The target is the mRNA interferase MazF from Clostridia.

Target sequence: MPAEIPRPGDIYRVSLEGTGHILRGPHYAVVVSDEPFNYLSTVVIVPLSTGARPATFRPELTFHGKVTRALPDQIRAVDKRRLKDFQGNVASTSFFMALQASLQDLLALN

Starting minibinder: QSPAEIKAKVQVIAAMILIEEAFEKDNIEDAKLIAKIVKEFPNEEIKKSYEEAAKIVEDYLERKKKQ

Backbone model:
Amino acid sequence: MPAEIPRPGDIYRVSLEGTGHILRGPHYAVVVSDEPFNYLSTVVIVPLSTGARPATFRPELTFHGKVTRALPDQIRAVDKRRLKDFQGNVASTSFFMALQASLQDLLALN
Amino acid sequence: QSPAEIKAKVQVIAAMILIEEAFEKDNIEDAKLIAKIVKEFPNEEIKKSYEEAAKIVEDYLERKKKQ
């Protein structure tokens, strides 16, 4: 059977690297890159956190019974092999639409 | 701004992050693949942004030939 490739909106568990104010260690994360880029060795993810303070740029979803926030300011590339424990796909949700808007707003060039 | 424009801009953002990762890791093979992807999969809503991305990667690849 062909190996599955990550799709936008897929949620996986990922061990993140970071220092200081940057998240590190195991987190759930949502994939935001799409085909054909997801055939590369790396994919682009946005971490999810239950501990982050609320902000308008941090879209929320209920995940495993808890209010959980995306951290679009910590978007990063990760090796596809570090994506573990697939949790489902949220591409069709208002959460993912808000995440895309937040990414555009935070990272857009004038 | 339409949802399609937002989606297209997010994919440009993702492409630029992948380019930066490839450069940081000196992953020449991923850089070549990214250049091929942005040239071969034209999308009118993001065509100009992908042309800029292709230029950035091609300049990188040219510099690597001189090393």
């Amino acid at each position: 059977m062909p190996a599955e490739i990550p799709r936008p909106g897929d949620i996986y568990r990922v061990s993140l690297e970071g220092t200081g104010h940057i998240l590190r260690g195991p987190h759930y994360a949502v994939v935001v890159s799409d085909e054909p880029f997801n055939y590369l060795s790396t994919v682009v993810i946005v971490p999810l956190s239950t501990g982050a303070r609320p902000a308008t740029f941090r879209p929320e979803l209920t995940f495993h019974g808890k209010v959980t926030r995306a951290l679009p300011d910590q978007i990063r590339a990760v090796d596809k092999r570090r994506l573990k424990d697939f949790q489902g796909n949220v591409a069709s949700t208002s959460f993912f639409m808000a995440l895309q808007a937040s990414l555009q707003d935070l990272l857009a060039l004038n | 701004q339409s949802p399609a424009e937002i989606k297209a801009k997010v994919q440009v953002i993702a492409a630029m992050i992948l380019i930066e990762e490839a450069f940081e890791k000196d992953n020449i093979e991923d850089a070549k693949l990214i250049a091929k992807i942005v040239k071969e999969f034209p999308n009118e809503e993001i065509k100009k942004s992908y042309e800029e991305a292709a230029k950035i990667v091609e300049d990188y690849l040219e510099r690597k030939k001189k090393q």

Every structure and every effect on binding described here comes from a computational prediction, not a measurement.

The first variant carries the binder replacement V10E, which is predicted to be highly detrimental to binding. In the binder's first helix, V10 rests against the target's Q100 and L103. Glutamate hydrogen-bonds to Q100 but trades L103 for V32, while the binder's Q11 loses its hydrogen bond to the backbone of target V32. A charge probably sits badly among these nonpolar side chains. The starting design remains the incumbent, the best design so far.

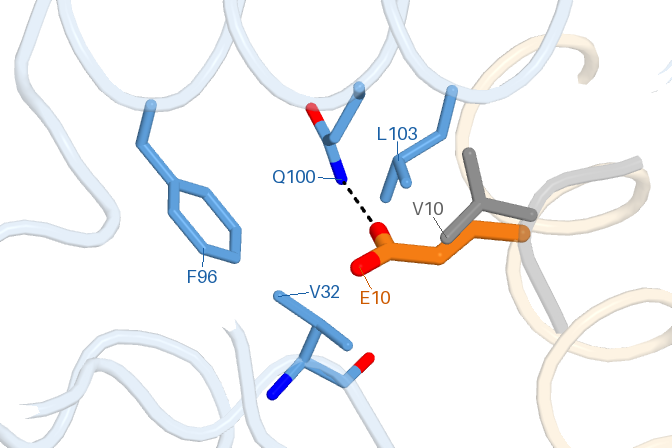
V10E, with the old side chain in gray, the new one in orange, and target residues V32, F96, Q100 and L103 in blue. Only one of the repeated predictions is pictured each time, with dashes for its possible hydrogen bonds; a bond that most other predictions lack is treated as absent in the text.

After V10A+N27H, the modelled interface is much less stable. Alanine still touches the target's Q100 but falls short of L103, and loop residue 27, which only grazed target S41, now has no lasting contact. Losing valine's bulk is a likely cause, though the two replacements cannot be separated.

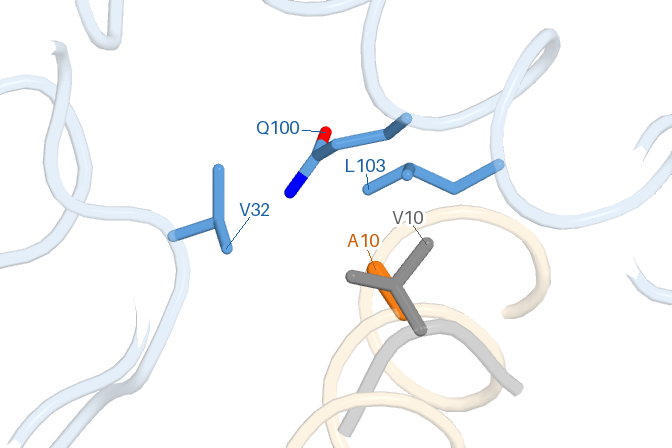
V10A beside target residues V32, Q100 and L103.

With V38S, predicted affinity is compromised. V38, in the binder's second helix, leans on the target's F37, which serine hardly reaches. A small polar side chain is presumably a poor cover for an aromatic ring.

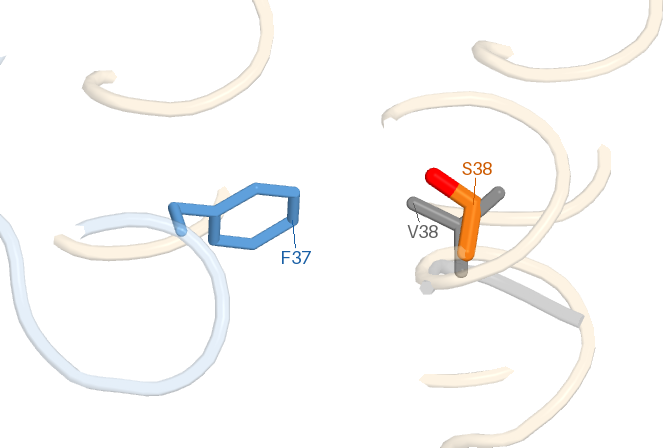
V38S beside the target's F37.

In terms of predicted binding, E21L+I37G is a large step backward from the incumbent. The binder's E21 normally meets target A77, and its I37 covers target P36 and F37. The variant cannot be placed on the target with confidence, so there are no new contacts to compare. Glycine removes a nonpolar side chain and tends to loosen helices, but either replacement could be responsible.

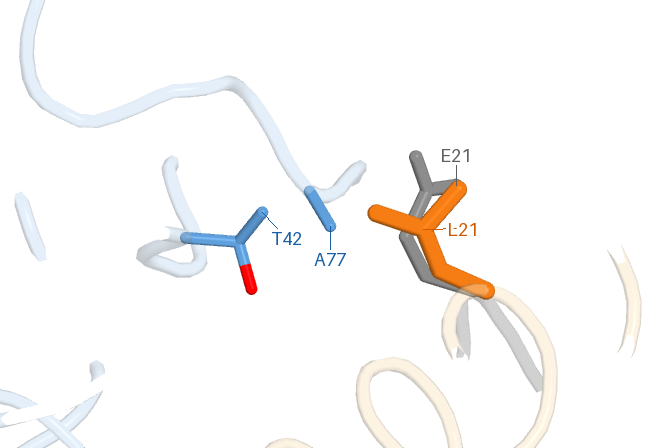
E21L with target residues T42 and A77.

The I6H+I34Y variant is expected to be a far worse binder than the incumbent. Binder position 6 shifts from the target's Q100 to A101, position 34 moves from target L40 to F37, and the binder's Q1 loses its hydrogen bond to target Q104. The two rings may fit poorly where isoleucines sat, though neither is tested alone.

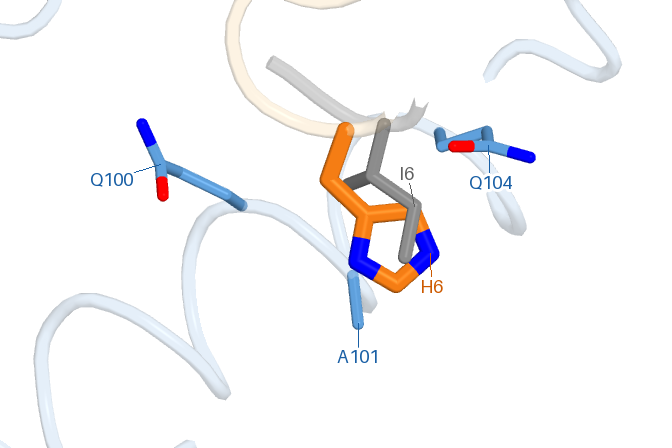
I6H with target residues Q100, A101 and Q104.

For binding to the target, D30L is computed to be detrimental. D30, in the second helix, touches the target's L40 and hydrogen-bonds to S41. Leucine keeps the former contact but cannot make the bond. The binder's L18 and L33 also pull away from L40, which suggests that the aspartate helps hold its neighbors in position.

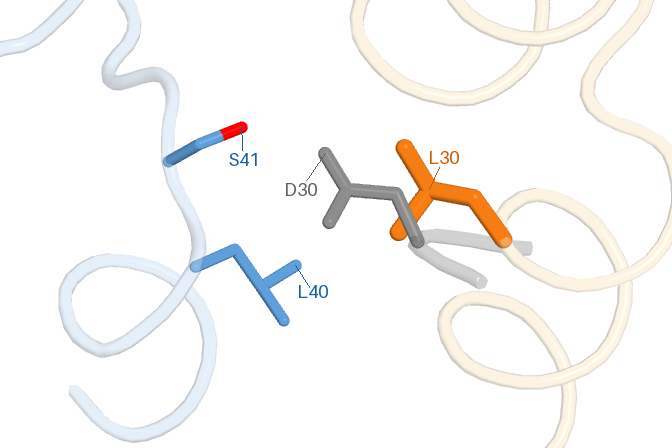
D30L next to the target's L40 and S41.

The interface after I34V is predicted to be less stable. Both side chains touch the target's L40, so the contacts do not explain the drop. Valine is one carbon smaller and may simply fill the space less well.

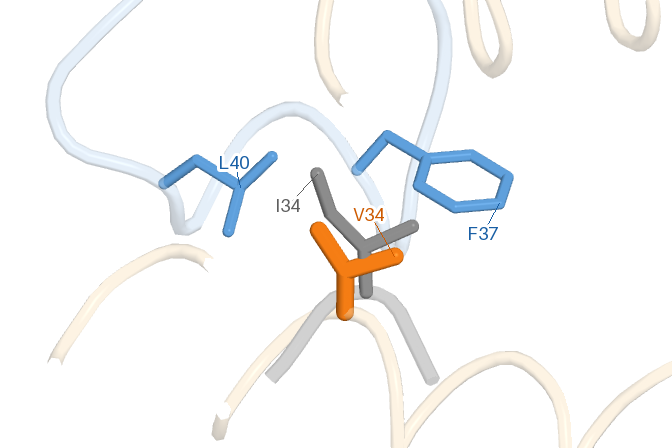
I34V with target residues F37 and L40.

Predicted affinity for V10T is essentially unaltered. Threonine stays against the target's Q100 and hydrogen-bonds to it, while giving up L103. Losing L103 is therefore unlikely to explain the earlier results at binder position 10 by itself. What threonine shares with valine, and glutamate and alanine lack, is a compact shape that branches next to the backbone. The incumbent keeps valine.

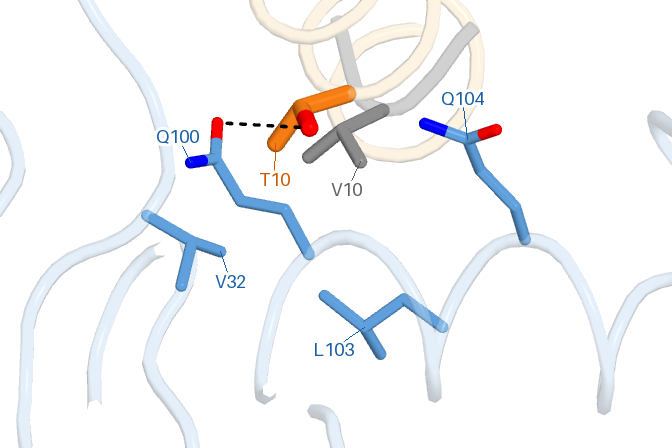
V10T among target residues V32, Q100, L103 and Q104.

In terms of computed binding, K7N is neither a gain nor a loss. The first-helix lysine only brushes the target's D34 and Q100. Asparagine forms a hydrogen bond to Q100, while the binder's V10 slips off target L103. A new hydrogen bond need not pay off, perhaps because both partners could otherwise bond to water.

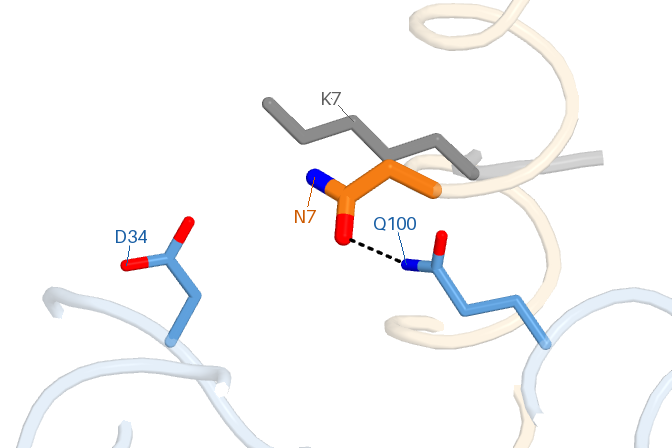
K7N near the target's D34 and Q100.

The N27D+I34M variant is predicted to be about as good a binder as the incumbent. Position 27 skims target S41 before and after. Methionine exchanges the target's L40 for F37, which the binder's F41 now reaches too. A long, flexible nonpolar residue seems acceptable at position 34, at least alongside N27D. The starting design stays in place.

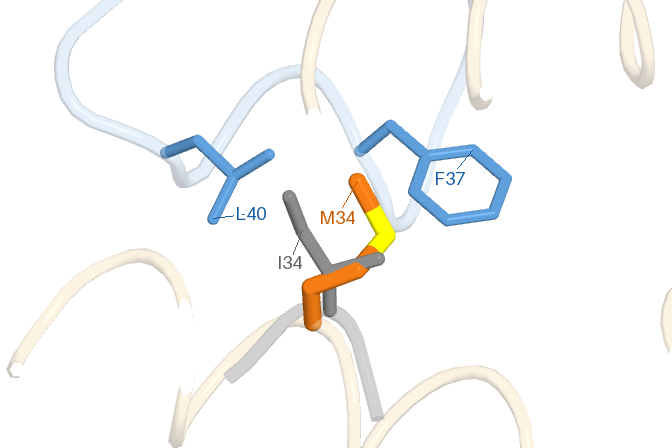
I34M with target residues F37 and L40.

For binding to the target, Q1S+M16G is predicted to be beneficial. At the binder's N-terminus, serine gives up glutamine's hydrogen bond to target Q104 and makes only glancing contact. Position 16, in the first helix, has no persistent contact as either methionine or glycine. The contacts do not account for the gain, and neither replacement can take the credit alone. Both are carried forward in the new incumbent.

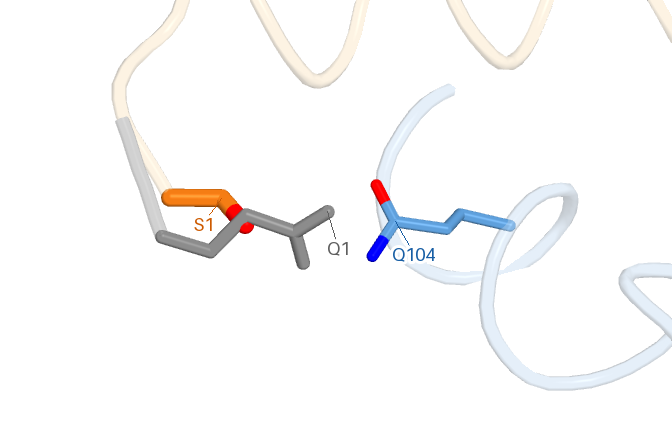
Q1S beside the target's Q104.

After A15L, the modelled interface is more stable. This first-helix position touches the target's F37 both before and after. The partner is the same, but leucine offers much more nonpolar surface and probably covers the ring more fully. A15L joins Q1S+M16G in the incumbent.

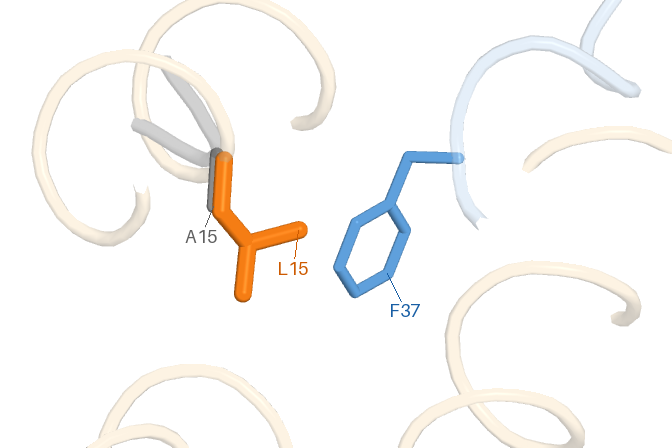
A15L beside the target's F37.

With K9A, expected affinity is about the same. Alanine touches the target's Q104 from the first helix, as lysine does, suggesting that the long chain and its charge add little here. The replacement is not kept.

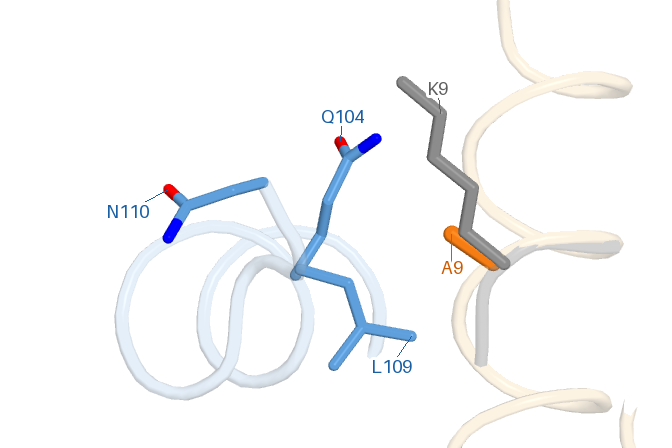
K9A with target residues Q104, L109 and N110.

E52K is neither a gain nor a loss in predicted binding. The position lies in the binder's third helix and makes no sustained contact with the target in either form, which probably explains why reversing its charge matters so little.

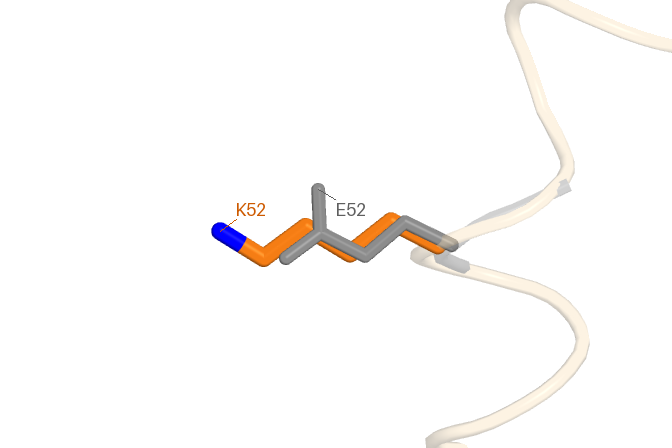
E52K, with no target residue close enough to be drawn.

The F23I variant is expected to bind about as well as the incumbent. Neither side chain at this first-helix position engages the target steadily. Elsewhere, the binder's L33 loses touch with target Y39, apparently at little cost.

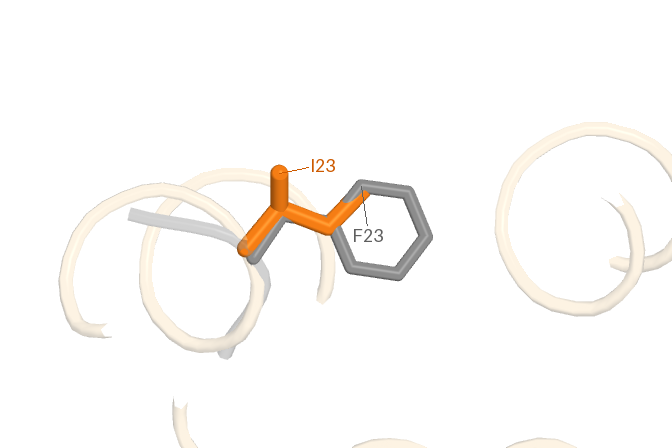
F23I, with no target residue near enough to show.

For binding to the target, K9A+A54I is computed to be neutral. Alanine at position 9 again keeps the contact with target Q104, and position 54, in the third helix, stays out of the interface even with the larger side chain. The incumbent is unchanged.

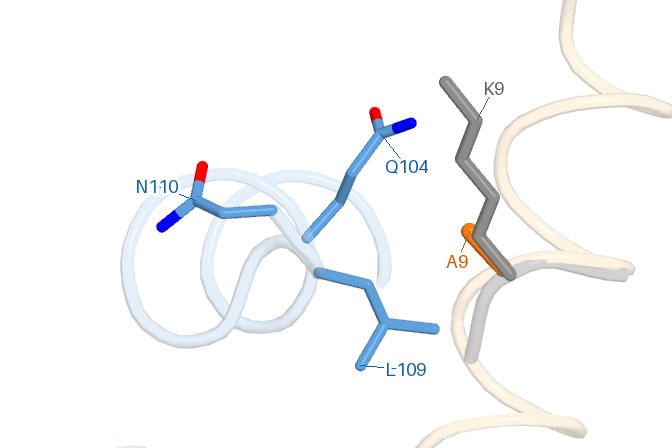
K9A near the target's Q104, L109 and N110.

The interface after A14V is predicted to be about as stable as before. In the first helix, A14 nestles against the target's S33 and V44, and valine keeps both while also reaching V32. There appears to be room for a slightly larger side chain but no clear reward for it, so alanine stays.

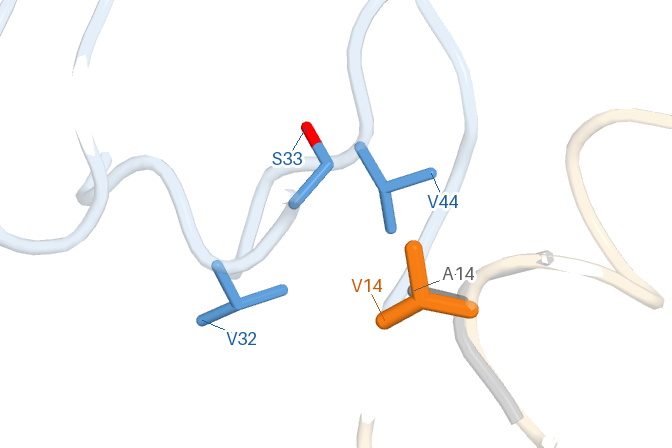
A14V among target residues V32, S33 and V44.

With D30Y, predicted affinity is severely compromised. In the incumbent, D30 hydrogen-bonds to both the backbone and the side chain of target S41. Tyrosine keeps contact with L40 but bonds to T42 instead, and the binder's L18 loses the target's L40, T42 and V43. New contacts from binder I13 to target L103 and from binder I37 to target L40 do not compensate. As with D30L, the likely cost is losing the S41 anchor and unseating L18, here perhaps made worse by the bulky ring.

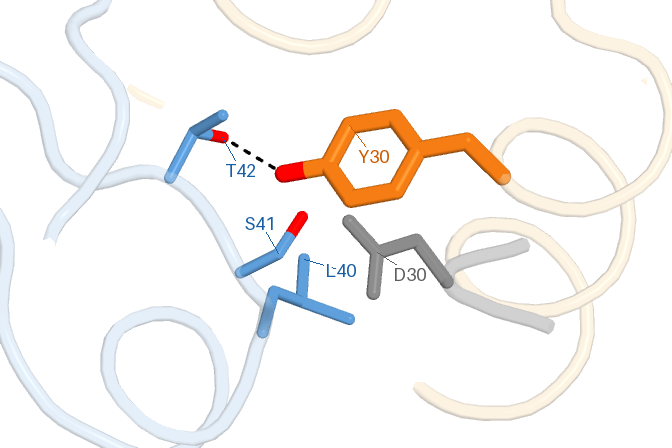
D30Y with target residues L40, S41 and T42.

The best design overall carries Q1S+M16G+A15L. It is predicted to bind far better than the starting design, and its interface is modelled with confidence.

Final sequence: SSPAEIKAKVQVIALGILIEEAFEKDNIEDAKLIAKIVKEFPNEEIKKSYEEAAKIVEDYLERKKKQ

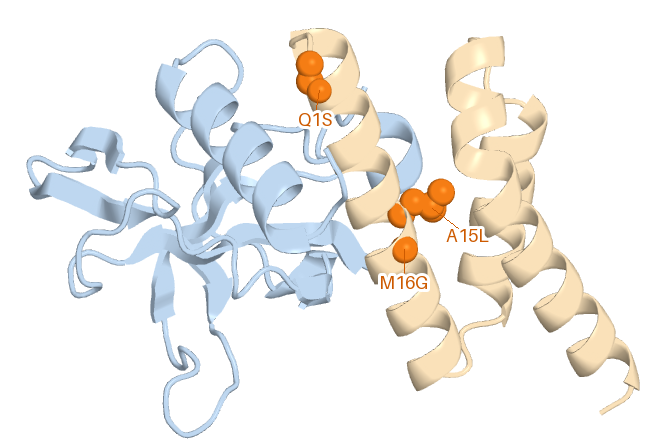
The whole final complex, with the target in pale blue, the binder in pale orange, and the side chains changed by Q1S+M16G+A15L as orange spheres.

Against MazF, the predictions favor a largely nonpolar face built from the binder's first two helices and held in place by hydrogen bonds. The target's F37 is surrounded by binder L15, L18, I37, V38 and Y50, with leucine preferred over alanine at 15 and valine over serine at 38. The target's L40 meets binder L18, D30, L33 and I34. Position 34 does better with isoleucine than valine, and may accept methionine. Position 30 favors aspartate, which bonds to target S41, and position 10 favors a compact, branched, uncharged residue such as valine or threonine.

The binder's Q11 bonds to the target backbone at V32 and D34, its I13 lies against L107 and A108, and its I17 against V44, I75, R76 and A77, although none of these binder positions is varied. Positions 7, 9, 14, 23 and 52 tolerate the replacements tried, and Q1S+M16G is favored as a pair for reasons that remain unclear.

The predictions argue against glutamate at position 10, smaller side chains at 34 or 38, and leucine or tyrosine at 30. They also suggest that an extra contact is worth little if it disturbs the packing already there.